# Reshaping a minibinder against an HRD1A-like ligase

Let's begin with a histidine. It sits in a loop near the end of our target's chain, flanked by a cysteine and two prolines, and its ring offers both a flat face and hydrogen-bonding nitrogens. The target is an ERAD-associated E3 ubiquitin-protein ligase, HRD1A-like, from the obscura subgroup, and we may be looking at just one domain of it.

Here is the target: MAGNNVDPQKIDQKLEDTRTEVEEMKSLLEKEKRNHVTLLNKLKMHDNSTQVTIQNLQKRLDELEKDQQLVLNQLLDEERSHIVATEELKTFLVNPADDITCSICLCSWESTGPHCVASLPCGHIFGMSCIQQCVLRTQLCPQCRAPVCYCDILCHPPS

And here is our starting minibinder, 65 residues long: SSKAVFESLKKRGEWAAAAETSSDLVAFYKNLKIIAKMYKKAGALSDEGEELVESILEDILERLN

Co-folded model of the target and the binder:
């Protein structure tokens, strides 16, 4: 008659063993739930950090592109100015008359006296008396309007 | 001497910040040549001064390239 008379005390022990196993499984499940939440939070933080890094890199790229365009525009402006200046020089070299007249009074230079050649720091030349009068009044070059001090006028009398 | 005058003009042109652009170099070239022509016309341009002027003018052309 095996198996028909189950000992009540044996059933109670089986029930307690089952309760213990259920509690152990609940504990493991809660541990796995906490681990899962921890991993999800780490992934979210990593994703947010990656997005911030991407945004910062995009901003830096935009700034570098703007800087590159500014440098390019400056180089193009310098090239245009160089072309204009070299064409001006070519015209001067082709015309062998070499302007020997003062642009203020339209008279010829003199070797000595009040209309000898005088130069300014900006490189423009005039008759000495003509430029002295202009600089005393305006303190500017009559051609390019660069600031000029009277003491900056360099006179070129050959003797 | 005329050499000393053109050495002074060379230093002034090199020292001035305005001599760093192509337009400034061209203006310096043109004015130096006019001044040198005036010294030569007056008989005041020495052989040494003329050599210095040609050297300065050649240097300016090299800088324009």
């Amino acid at each position: 008659m095996a198996g028909n008379n189950v000992d009540p005390q044996k059933i109670d022990q089986k029930l307690e063993d089952t309760r213990t196993e259920v509690e152990e499984m609940k504990s493991l499940l809660e541990k796995e739930k906490r681990n899962h939440v921890t991993l999800l939070n780490k992934l979210k933080m990593h994703d947010n950090s990656t997005q911030v890094t991407i945004q910062n890199l995009q901003k830096r790229l935009d700034e570098l592109e703007k800087d590159q365009q500014l440098v390019l525009n400056q180089l193009l402006d310098e090239e245009r100015s160089h072309i204009v200046a070299t064409e001006e020089l070519k015209t001067f070299l082709v015309n062998p008359a070499d302007d020997i007249t003062c642009s203020i009074c339209l008279c010829s230079w003199e070797s000595t006296g009040p209309h000898c050649v005088a130069s300014l720091p900006c490189g423009h030349i005039f008759g000495m008396s003509c430029i002295q009068q202009c600089v005393l009044r305006t303190q500017l070059c009559p051609q390019c309007r660069a600031p000029v001090c009277y003491c900056d006028i360099l006179c070129h009398p050959p003797s | 001497s005329s050499k000393a005058v053109f050495e002074s003009l060379k230093k002034r042109g090199e020292w001035a910040a305005a001599a760093e652009t192509s337009s400034d170099l061209v203006a310096f070239y043109k004015n130096l040549k006019i001044i040198a022509k005036m010294y030569k016309k007056a008989g005041a341009l020495s052989d040494e001064g003329e050599e210095l002027v040609e050297s300065i003018l050649e240097d300016i052309l090299e800088r324009l390239n």

Every structure and verdict here comes from computation, and no affinity has been measured.

That histidine is the target's H156, and the binder's L9 and I35 start out against it. The binder's second helix also runs past the target's G123 and I125 and along a target helix bearing H82, L89 and F92. In each trial, a script makes one or two swaps in the best binder so far, which we'll call the incumbent.

## Trial 1: R12N + A27G

R12N + A27G versus the incumbent: weaker, by prediction. In the binder's first helix, R12 lies against the target's P121 and L154 and hydrogen-bonds to the backbone of D152, while A27, in the second, has no lasting contact. The variant cannot be placed reliably. Asparagine may be too short, or glycine may loosen the helix; we can't separate the two.

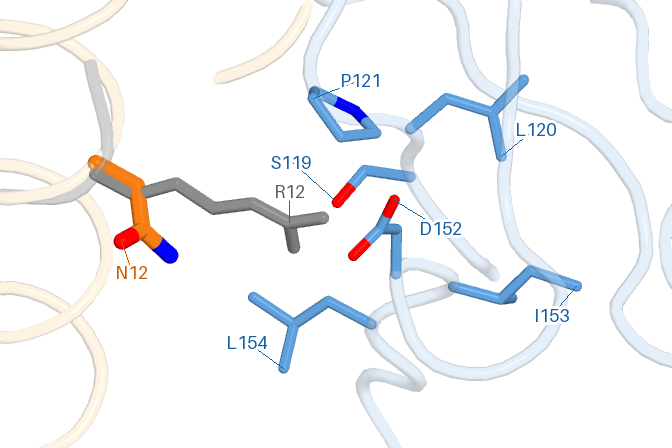
R12N on the earlier design's pose, with the old side chain gray, the new one orange and target residues, including P121, D152 and L154, blue. Only one of the repeated predictions is pictured each time, with dashes for its possible hydrogen bonds; some don't hold up in repeat predictions, and the text doesn't count them.

## Trial 2: A16P + Y39L

With A16P + Y39L in place, the binder is predicted to fall far short of the incumbent. Its A16 only grazes the target's P121, and its Y39 rests on P158. After the swaps, no dependable pose emerges. Proline disrupts helices and leucine lacks tyrosine's ring, so either could be responsible.

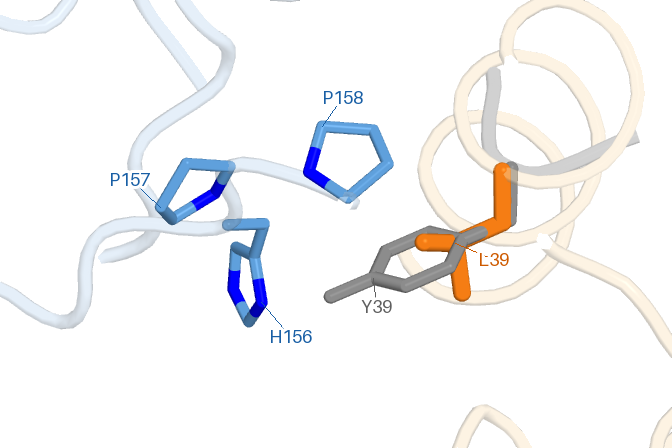
Y39L on the earlier design's pose, beside target H156, P157 and P158.

## Trial 3: L64A

The L64A variant is expected to engage the target less strongly than the incumbent. L64, in the binder's third helix, hydrogen-bonds to the target's H82 through its backbone. Alanine has the same backbone, yet the bond disappears and the binder shifts. Its S22 leaves H82 and its V26 leaves A85, while Y29 and K33 find the target's E88. Perhaps leucine's bulk holds this end in position.

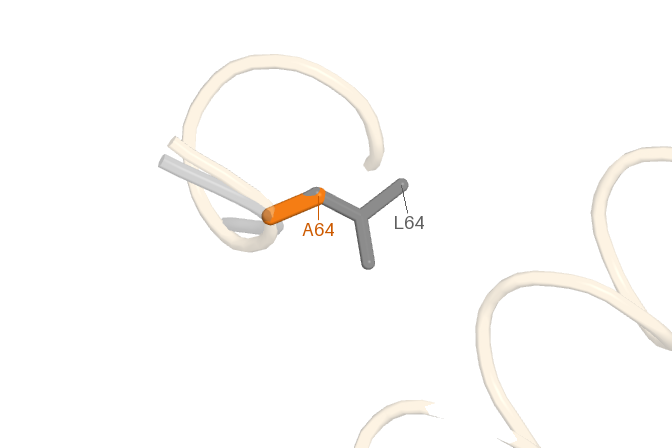
L64A, with the old binder laid onto the new pose and no target residue close enough to draw.

## Trial 4: K30Q

The K30Q variant's modelled engagement with the target likely fades. In the binder's second helix, K30 forms a salt bridge with the target's E88 and leans on F92. With glutamine, the pose becomes uncertain. Losing the charge may matter, as may losing the long carbon stem that suits an aromatic neighbour.

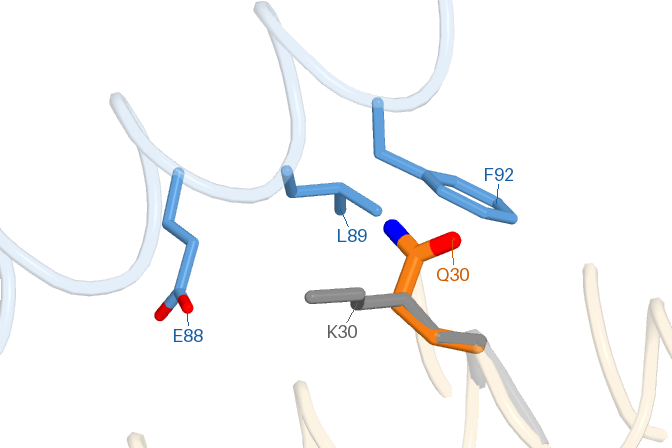
K30Q on the earlier design's pose, near target E88, L89 and F92.

## Trial 5: L64K

L64K against the incumbent: predicted to bind more weakly. We again give up the leucine whose backbone reaches the target's H82, and now there is no trustworthy placement. Lysine is long, so length alone seems insufficient. Taken with alanine, this suggests a need for a bulky, nonpolar side chain.

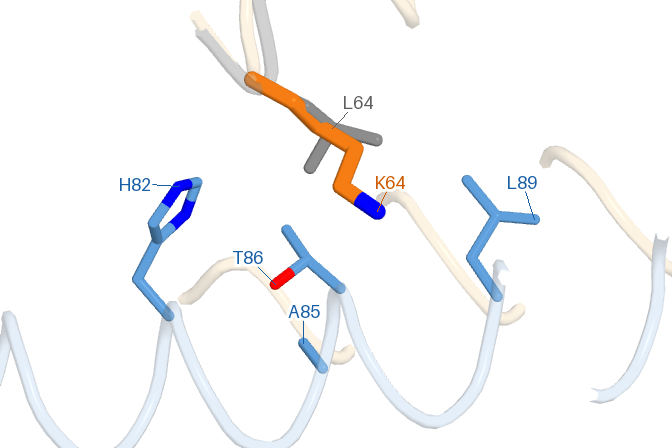
L64K on the earlier design's pose, near target H82, A85, T86 and L89.

## Trial 6: N31R + D59S

Carrying N31R + D59S, the binder roughly matches the incumbent in predicted binding. Its N31 hydrogen-bonds to the backbone of the target's G123 and touches I125; arginine touches both but loses the bond. Position 59 stays off the interface. Meanwhile, the binder's K11 and W15 gain contact with the target's L154, and R12 lets go of P121 and D152. We keep the incumbent.

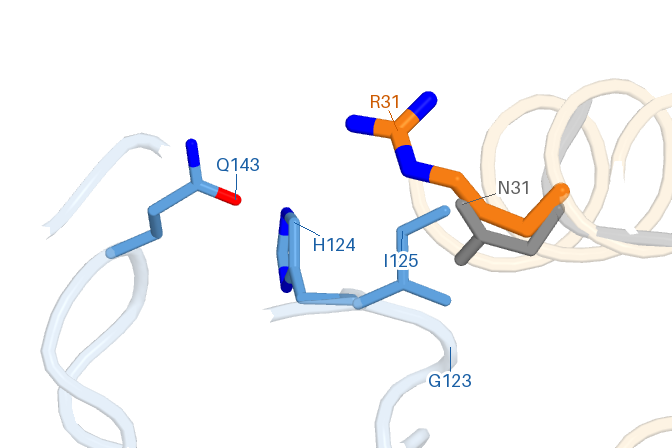
N31R among target G123, H124, I125 and Q143.

## Trial 7: D59S

The D59S variant is computed to engage the target more strongly than the incumbent, and takes its place. Neither aspartate nor serine at this third-helix position holds onto the target, so direct contact doesn't explain the gain. The first helix does rearrange: S8 and K11 meet the target's L154, L9 leaves H156, and R12 trades the backbone of D152 for that of G123.

Now compare the previous trial. Adding N31R cancels this benefit, plausibly because asparagine's backbone hydrogen bond is worth keeping.

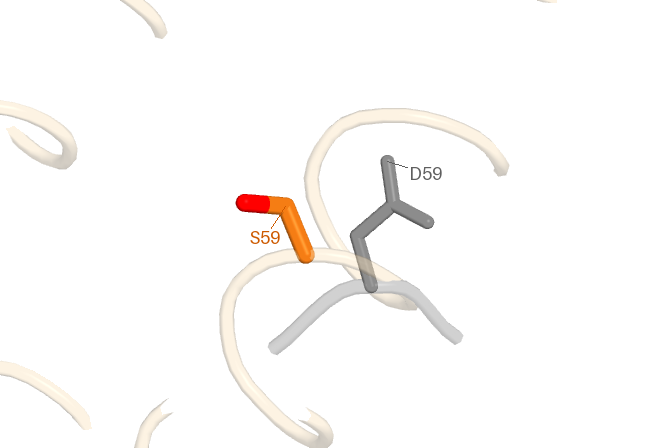
D59S, with no target residue close enough to draw.

## Trial 8: F28Y

With F28Y, engagement likely weakens in the prediction. F28, in the binder's second helix, sits against the target's C122 and G123. Tyrosine keeps those contacts and adds hydrogen bonds to the backbone of P121 and C122, while the binder's S8 loses L154. So extra hydrogen bonds guarantee nothing. Burying a hydroxyl may cost more than it returns, though the contacts don't settle that.

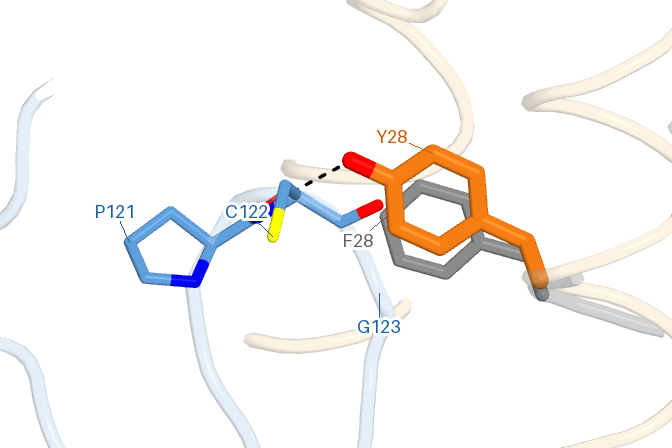
F28Y beside target P121, C122 and G123.

## Trial 9: N31Y + Y39R

N31Y + Y39R versus the incumbent: far weaker, as computed. The binder's N31 bonds to the target's G123 backbone, and its Y39 now hydrogen-bonds to H156 and nestles against H156 and P157. The variant has no convincing pose. A large ring may crowd the first site, and a flexible, charged chain may fit the second poorly.

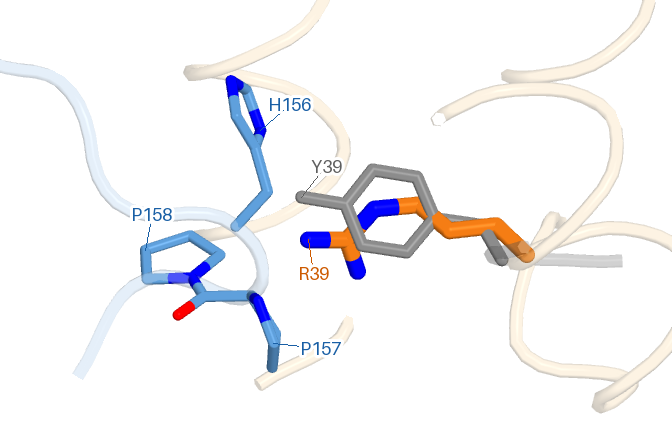
Y39R on the earlier design's pose, beside target H156, P157 and P158.

## Trial 10: D24G + K33L

With D24G + K33L in place, the binder is predicted to outperform the incumbent, so we carry both forward. Both lie in the binder's second helix. Position 24 only brushes the target's C122, before and after. K33 rests against F92, whereas leucine lightly touches F92 and L93. Shedding charges beside nonpolar surface could help, but these faint contacts explain little, and neither swap can claim the credit alone.

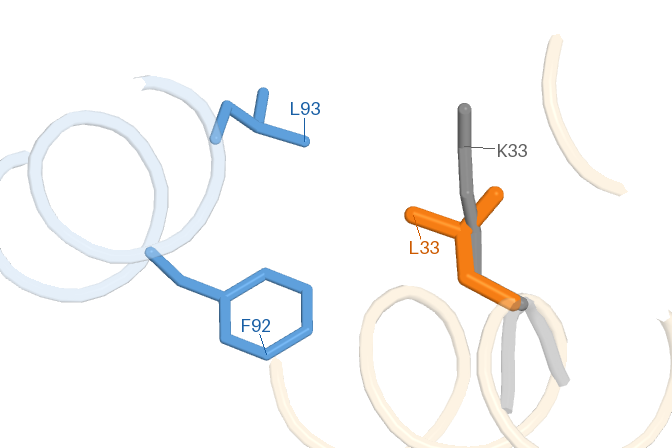
K33L next to target F92 and L93.

## Trial 11: S8H

The S8H variant is expected to engage the target far less strongly than the incumbent. S8, in the binder's first helix, fits against the target's L154 and P158; histidine merely skims L154. The binder's A4 and K11 lose contacts too, and R12 drops its bond to G123, although L9 regains H156. I'd infer that the ring is too large for this spot.

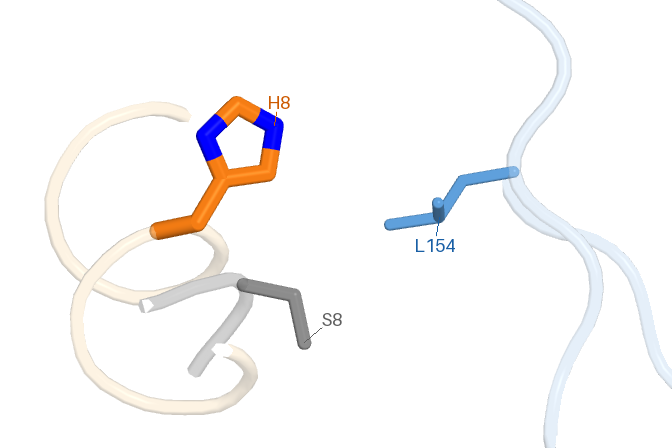
S8H near target L154, with the old binder laid onto the new pose.

## Trial 12: A27S + L64D

For A27S + L64D, predicted engagement likely falls sharply. The binder's A27 now sits against the target's H124, and L64 still bonds to H82. With both made polar, the pose is unresolved. Aspartate fits the pattern of earlier losses at 64, but serine may contribute too.

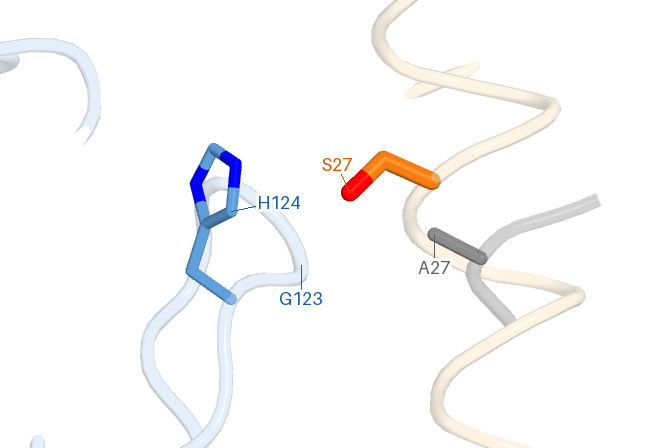
A27S beside target G123 and H124.

## Trial 13: Y39N

Y39N set against the incumbent: weaker in the model. Here the binder's tyrosine changes alone. It bonds to the target's H156 and covers H156 and P157, whereas asparagine keeps no stable contact. The binder's M38 also loses H156, and a new bond from S8 to that histidine doesn't make up the difference. Tyrosine's reach and broad ring seem to matter.

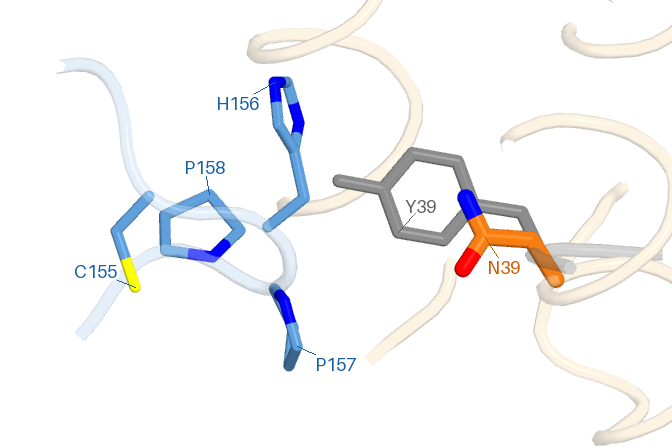
Y39N facing target C155, H156, P157 and P158.

## Trial 14: V5E + Y39I

With V5E + Y39I, the binder trails the incumbent by a wide predicted margin. Its V5, in the first helix, has only glancing contact with the target's P158, while Y39 holds H156 and P157. The variant can't be positioned with any certainty. Isoleucine offers neither ring nor hydroxyl, though the new charge at 5 could also hurt.

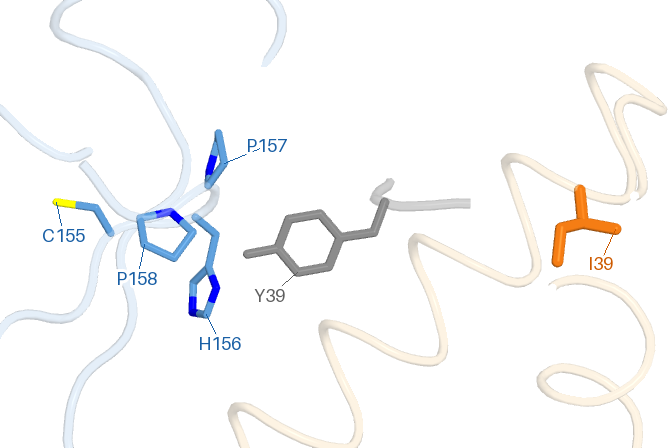
Y39I on the earlier design's pose, near target H156, P157 and P158.

## Trial 15: S22A + Y39F

The S22A + Y39F variant is modelled as engaging the target much less strongly than the incumbent. Each swap removes a hydroxyl from a binder residue that bonds to a target histidine: S22 to H82, and Y39 to H156. The binder lands somewhere else, with A22 against the target's Q68 and F39 just reaching H46. Those bonds may fix its orientation, but we can't say which matters more.

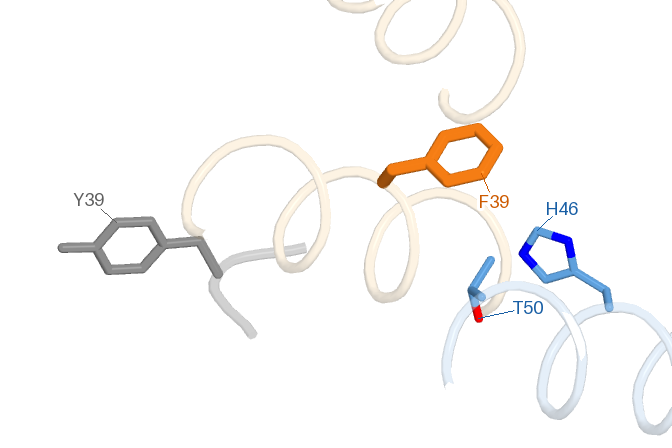
Y39F near target H46 and T50, with the old binder laid onto the new pose.

## Trial 16: F28A + K30Y

The F28A + K30Y variant's engagement likely drops steeply, according to the prediction. The binder's F28 covers the target's C122 and G123, but alanine scarcely reaches G123. K30, by now touching only F92, gives way to a tyrosine with no persistent partner. The pose slides, and the binder's S22 loses its bond to H82. Both swaps give up packing, so they may share the blame.

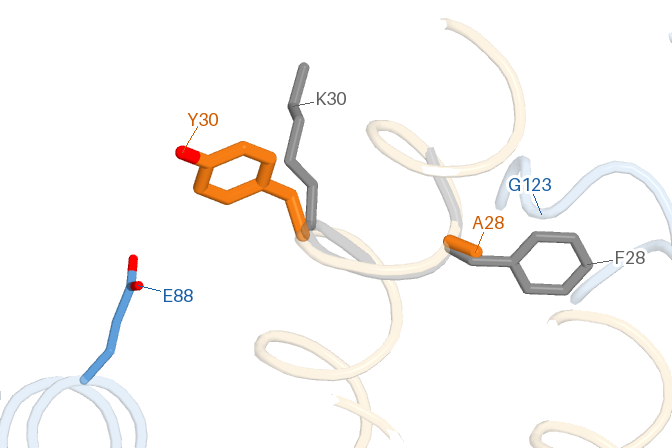
F28A + K30Y near target E88 and G123, with the old binder laid onto the new pose.

## Trial 17: S22N + I35Q

S22N + I35Q versus the incumbent: much weaker predicted binding. In the binder's second helix, S22 bonds to the target's H82 and I35 presses against H156. No credible pose survives the swaps. Asparagine may not reproduce serine's bonding geometry, and glutamine brings a polar amide to a snug nonpolar contact.

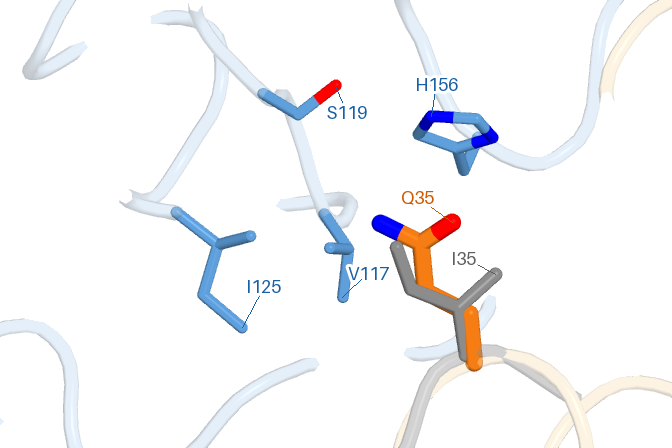
I35Q among target V117, S119, I125 and H156.

## Trial 18: R12M + E58D

With R12M + E58D in place, the binder is predicted to outperform the incumbent, and we keep both. Its R12 hydrogen-bonds to the target's S119 and G123 backbone and touches H156. Methionine gives up those bonds and settles against S119 and H156, while the binder's S8 gains a bond to H156. Position 58, in the third helix, stays clear of the target. A long, uncharged chain may suit this site, though we can't rule out help from E58D.

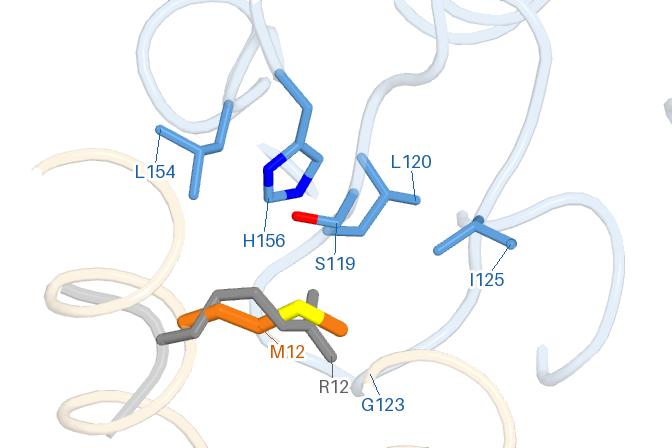
R12M surrounded by target residues including S119, G123, I125 and H156.

## What this target wants

Our best design combines D59S, D24G + K33L and R12M + E58D. It is predicted to bind far better than the start, and its modelled interface is confident.

Here is its sequence: SSKAVFESLKKMGEWAAAAETSSGLVAFYKNLLIIAKMYKKAGALSDEGEELVESILDSILERLN

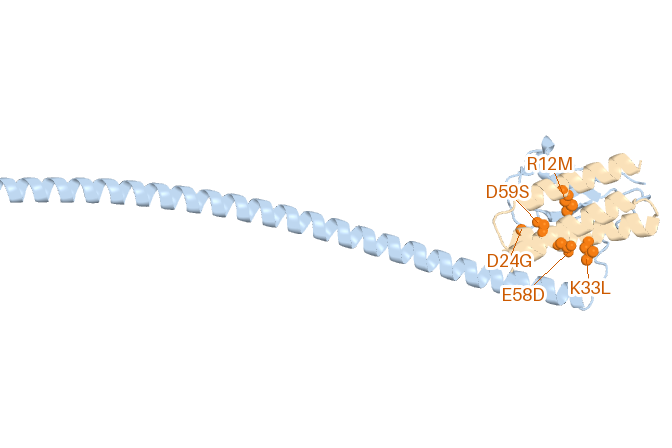
The final complex, with the target pale blue, the binder pale orange and side chains that differ from the start as orange spheres.

Come back to the target's H156. The predictions favor surrounding it with a small hydrogen-bonding serine at binder position 8, nonpolar M12 and I35, and tyrosine at 39, which also bonds to the backbone of H156 and P157. Every variant without that tyrosine fares worse, though only Y39N tests it alone.

Around the target's G123, they favor the binder's plain aromatic F28 and the compact amide of N31. Along the target helix, they favor S22 bonding to H82, leucine at 64 and lysine at 30, even though the lysine's salt bridge to E88 is gone by the end.

The final model also places the binder's W15 against L120, P121 and L154, V26 and Y29 against L89, L33 and I34 against F92, and K37 in a salt bridge with D98. Of these, only position 33 is ever varied, and then in a pair.

Finally, the predictions argue against bulk at 8, an added hydroxyl at 28, and small or charged replacements at 64. And they favor looking beyond the interface, since D59S helps without any lasting contact with the target.